Interviewer: An asparagine near the C-terminus of this target, a bacterial inorganic pyrophosphatase, lies where both helices of an 82-residue minibinder meet its surface.

The target sequence is: MNLEKIGHGESPDKVHALIEIPYGSNIKYELDKESGAIWVDRVMYSAMFYPANYGFVPNTLAADGDPADIMVLCDYPVVPGSVIKCRLIGVLVMEDESGMDEKLLAVPVSKVDPTYDHITTIEDLPKHTLDKIKNFFETYKILEPNKWVKVKEYKGKEEAEKILEEAIQNYK

The starting binder is: NSPGERRRLNRRLAALMRILHALIALLRALKRAIKRTQRAYQFDGDPALKRRIDRLERILARVMKPFGATFRQIDETREALQ

What surrounds that asparagine?

Designer: The target's Asn170 sits on a helix with Glu166 and Gln169, beside a loop running from Leu61 to Asp66. Farther along the site, the target presents Trp39 amid Glu30, Asp32, Glu34 and Asp41. All structures and outcomes here are computed, not measured. Each variant is compared with the parent sequence, meaning the best design up to that point.

Interviewer: Does R36M+Q42L+R78Q improve or worsen binding?

Designer: It is predicted to worsen it greatly. In the parent, the binder's Arg36 forms a salt bridge with target Glu34, its Gln42 grazes target Asp41, and its Arg78 hydrogen-bonds to target Asn170. The variant cannot be placed reliably, so its contacts are unknown. Losing the arginines may matter, but no single change can be blamed.

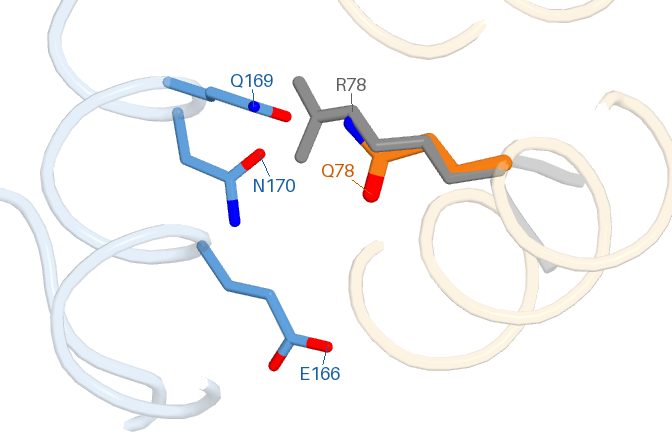
R78Q is overlaid on the parent's pose near target Glu166, Gln169 and Asn170, with the old side chain gray, the new one orange and target residues blue. The close-ups each come from a single predicted structure, whose polar contacts are dashed; some don't hold up in repeat predictions, and the text doesn't count them.

Interviewer: Does D75R reduce the binder's affinity?

Designer: No, it raises the predicted affinity substantially. Asp75, on the binder's second helix, puts a negative charge close to target Glu166. Arginine instead forms salt bridges with target Glu102 and Glu166, and binder Phe71 now also rests against Glu166. Turning repulsion into attraction is the likely explanation. D75R is carried forward.

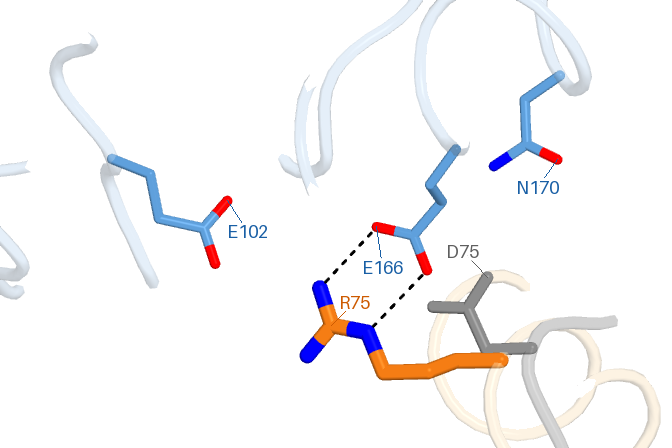
D75R is shown with target Glu102, Glu166 and Asn170.

Interviewer: Would you expect K31H+R78T to loosen the binder's hold?

Designer: Yes, the modelled hold is far looser. The parent's Lys31, on the first helix, pairs with target Asp66 and hydrogen-bonds to the backbone of target Asp64, while its Arg78 bonds to target Gln169 and Asn170. Shorter, largely uncharged replacements probably cannot do the same, though there is no dependable model of this complex to confirm that.

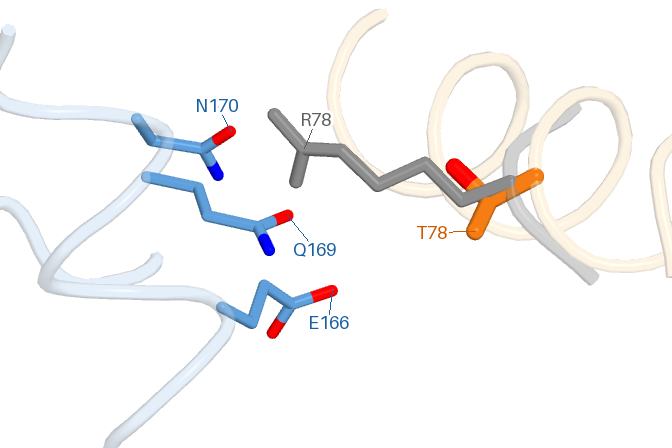
R78T is overlaid on the parent's pose beside target Glu166, Gln169 and Asn170.

Interviewer: Were the binder to carry A48R+F71L+E76R, how would it fare?

Designer: Likely worse than the parent sequence. Binder Phe71 lies against target Ala62, Ala63, Glu166 and Asn170, spanning loop and helix, whereas leucine reaches only Ala63 and Asn170. The binder's His21 and Ile24 also lose contacts, although its Arg78 gains a backbone hydrogen bond. Binder positions 48 and 76 have no lasting contact before or after, so I suspect the lost ring, but this variant does not isolate it.

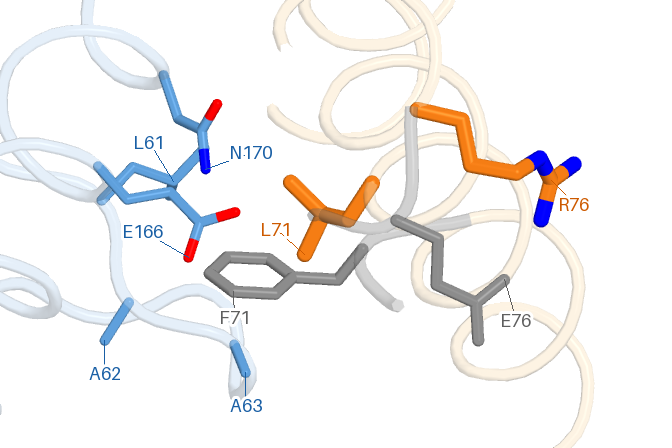
F71L+E76R is shown with target Leu61, Ala62, Ala63, Glu166 and Asn170.

Interviewer: Would Q42W+R72E bind more weakly than the parent sequence, or more strongly?

Designer: More weakly, by the prediction. Tryptophan loses the faint touch that binder Gln42 has on target Asp41, and binder position 72 makes no consistent contact either way. The contacts explain little here. Reversing a positive charge could be unfavorable near such an acidic site.

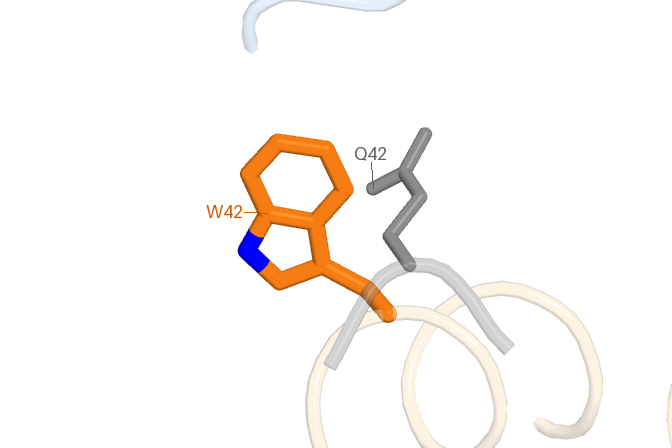
Q42W is shown with the parent overlaid on the variant's pose and no target residue near enough to draw.

Interviewer: Does the R78M variant bind more tightly than the parent sequence?

Designer: No, its computed binding is much weaker. Methionine, near the end of the binder's second helix, leans on target Glu166 and Gln169, but the arginine's hydrogen bonds to target Gln169 and Asn170 disappear along with its charge. Because this change stands alone, it suggests that packing cannot replace those polar interactions.

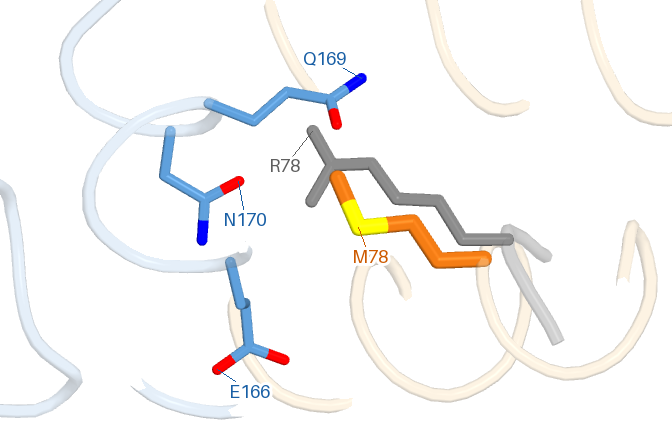
R78M is shown with target Glu166, Gln169 and Asn170.

Interviewer: Can you tell me whether F71L+R72E improves or worsens binding?

Designer: It worsens predicted binding sharply. Binder Leu71 keeps only target Ala63 of the phenylalanine's partners, and binder Glu72 has no stable partner. Each change has already appeared in a poorer variant, so both may contribute, one through lost packing and the other perhaps through charge.

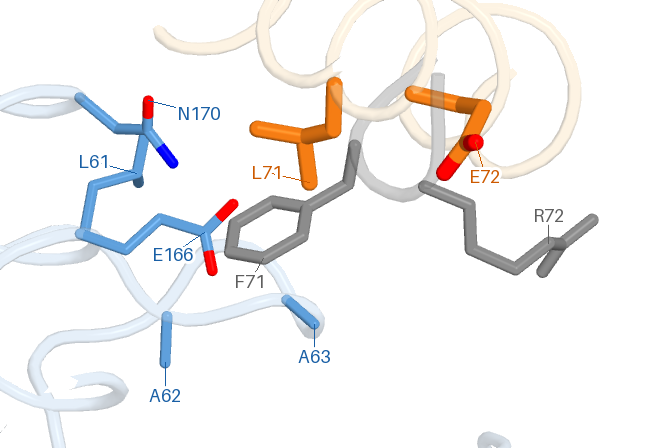
F71L+R72E is shown with target Leu61, Ala62, Ala63, Glu166 and Asn170.

Interviewer: Does M17K+T77A reduce affinity?

Designer: No, the expected affinity stays about the same. On the binder's first helix, Met17 rests against target Asn170, while lysine hydrogen-bonds to the backbone of target Gln169, plausibly an even trade. Binder position 77 has no steady contact as either residue. The parent sequence stays as it is.

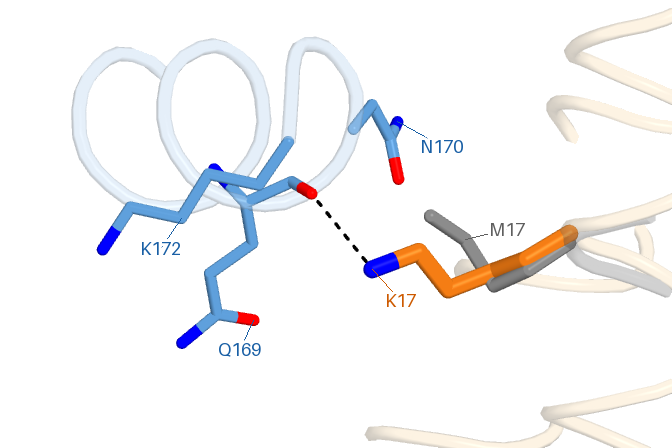
M17K is shown with target Gln169, Asn170 and Lys172.

Interviewer: Would R39H+Q42N+F71D loosen the hold?

Designer: Yes, it is predicted to loosen it severely. The parent's Arg39 pairs with target Asp32 and lies against target Trp39, while its Gln42 is marginal. No trustworthy arrangement emerges for the variant. Replacing the binder's Phe71 with a small acid near target Glu166 looks costly, but the effects cannot be separated.

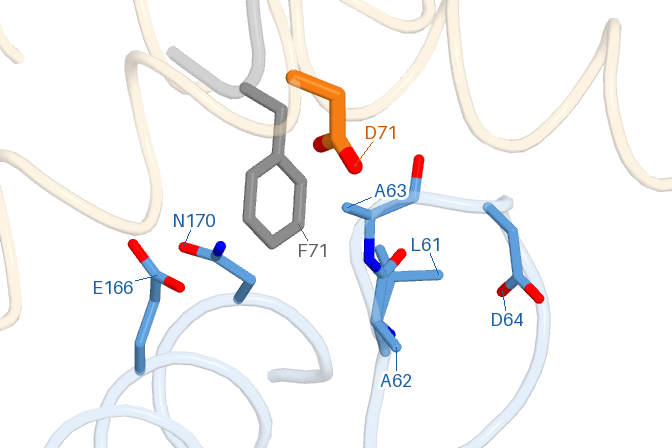
F71D is overlaid on the parent's pose among target Leu61 to Asp64, Glu166 and Asn170.

Interviewer: How would the binder fare with F71V alone?

Designer: Likely far worse than the parent sequence. Valine only brushes target Ala63, apparently too short to span loop and helix as the ring does. Other contacts shift too: binder Arg39 loses its salt bridge to target Asp32, binder Arg78 loses its hydrogen bond to target Gln169, and binder Phe67 trades target Leu61 for Asp64. I infer that the ring helps seat the whole binder.

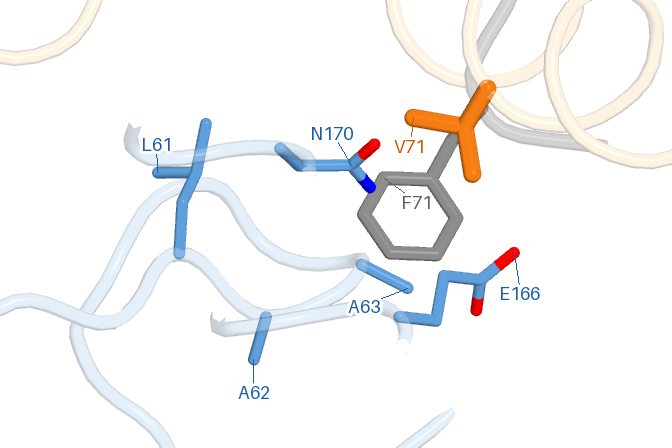
F71V is shown with target Leu61, Ala62, Ala63, Glu166 and Asn170.

Interviewer: Would K31H by itself make binding weaker or stronger?

Designer: Weaker, in the model. The binder's lysine engages the backbone of target Asp64 and the carboxylate of target Asp66, whereas histidine holds no steady contact. It probably lacks both the reach and the dependable positive charge that suit this acidic loop.

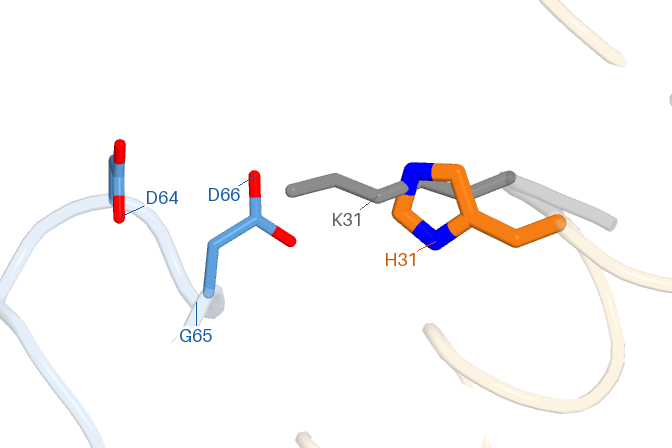
K31H is shown with target Asp64, Gly65 and Asp66.

Interviewer: Does K35E+R39Y+M64R bind more tightly than the parent sequence?

Designer: No, it is expected to bind less tightly. The salt bridges from binder Lys35 to target Glu30 and from binder Arg39 to target Asp32 vanish, and tyrosine does not keep the contact with target Trp39. Binder Arg64 only skims target Asp64, where methionine sits against it. Adding an acid opposite an acidic patch seems unhelpful, though any of these losses could contribute.

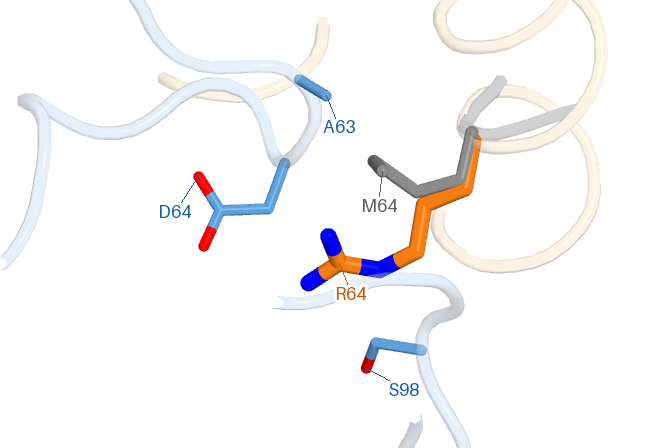
M64R is shown with target Ala63, Asp64 and Ser98.

Interviewer: Does L27V+G68R improve binding or worsen it?

Designer: It improves predicted binding. Gly68, on the binder's second helix, has no regular contact, but arginine reaches the backbone of target Ser98 and Met100 with hydrogen bonds and lies along target Gly99. Binder Val27 merely gives up the leucine's light touch on target Gly65. The new contacts are a plausible cause, although neither change is tested alone. Both join D75R in the parent sequence.

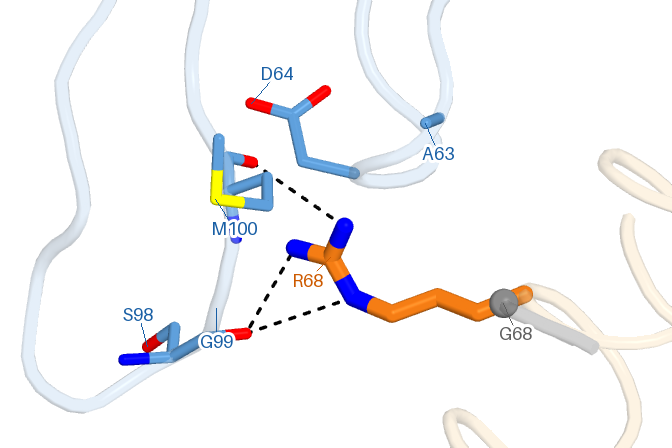
G68R is shown with target Ala63, Asp64, Ser98, Gly99 and Met100.

Interviewer: Does M17L+F71A+I74S reduce affinity?

Designer: Yes, the computed affinity falls steeply. The parent's Met17, Phe71 and Ile74 all touch target Asn170, the isoleucine only lightly. The variant has no reliable docked structure, but alanine and serine would remove much of the nonpolar surface around that asparagine, which fits the earlier results with smaller residues at binder position 71.

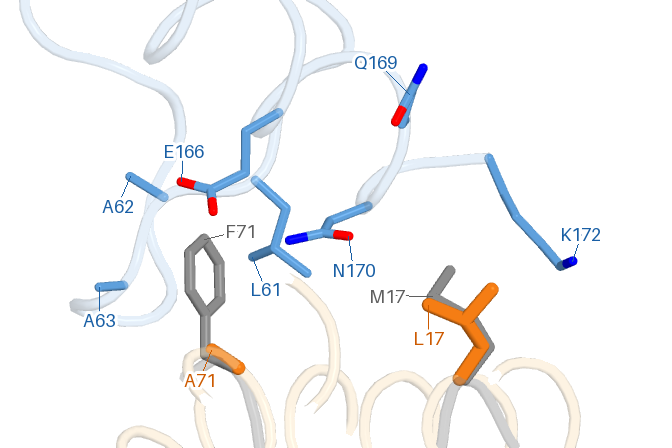
F71A+M17L is overlaid on the parent's pose near target Leu61 to Ala63, Glu166, Gln169, Asn170 and Lys172.

Interviewer: Would you expect K31R+R39Y+M64Q to loosen the hold?

Designer: Yes, the predicted hold is much looser. Binder Arg31 preserves the lysine's interactions with target Asp64 and Asp66. However, binder Tyr39 loses target Asp32 and Trp39, and binder Gln64 loses the methionine's packing against target Asp64. The contacts point toward those latter changes without distinguishing between them.

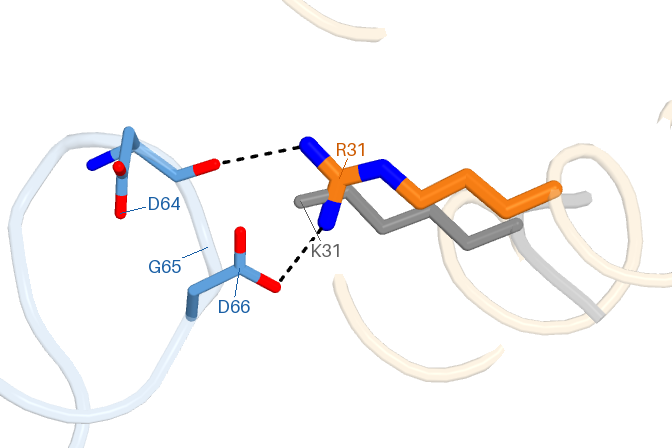
K31R is shown with target Asp64, Gly65 and Asp66.

Interviewer: Were the binder to carry M17L+R39H+F71Y, how would it fare?

Designer: Likely better than the parent sequence. Binder Tyr71 keeps the phenylalanine's packing, extends it to target Leu61, and hydrogen-bonds to that residue's backbone and to target Asn170. Binder His39 stays against target Trp39 without the salt bridge to Asp32, and binder Leu17 scarcely reaches target Asn170. Elsewhere, binder Gln42 gains a bond to the backbone of target Asp41, and binder Leu20 loses target Leu61. A ring with a hydroxyl may suit this partly polar spot enough to outweigh the losses, but the gain belongs to the changes together, and all are kept.

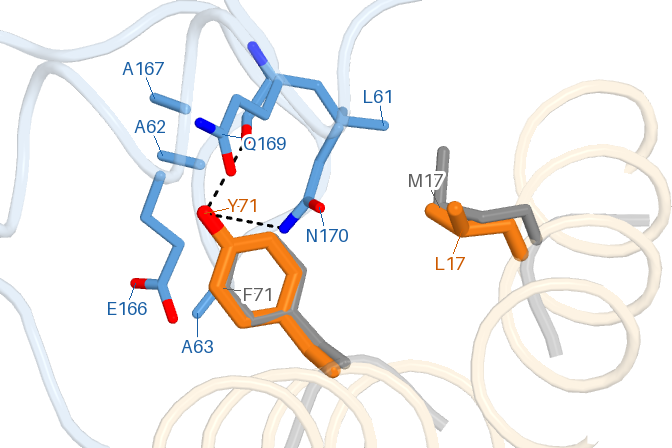
F71Y+M17L is shown with target Leu61 to Ala63, Glu166, Ala167, Gln169 and Asn170.

Interviewer: Which design ranks best overall?

Designer: The one carrying M17L+L27V+R39H+G68R+F71Y+D75R. It ranks far above the start, with a confidently predicted interface.

Its sequence is: NSPGERRRLNRRLAALLRILHALIALVRALKRAIKRTQHAYQFDGDPALKRRIDRLERILARVMKPFRATYRQIRETREALQ

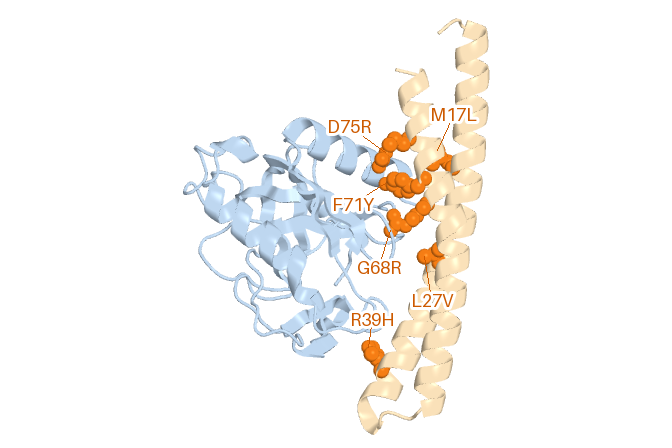
The whole final complex is shown with the target pale blue, the binder pale orange and side chains that differ from the start as orange spheres.

Interviewer: So what does this target want from a binder?

Designer: The predictions favor an aromatic ring at binder position 71, between the target's Leu61 loop and Asn170, with tyrosine in the best design. They also favor long, positive binder side chains: Arg75 facing target Glu166, Arg78 bonding to target Gln169 and Asn170, and Lys31 reaching target Asp64 and Asp66. Single changes support the importance of each of these positions.

Less directly, combined changes favor binder Arg68 against the backbone around target Gly99, binder Met64 against target Asp64, binder Lys35 toward target Glu30, and arginine or histidine at binder position 39 beside target Trp39. The predictions argue against adding acids opposite the target's carboxylates, shrinking the binder's ring at 71, placing tyrosine at its position 39, or trading its hydrogen bonds at 78 for packing alone.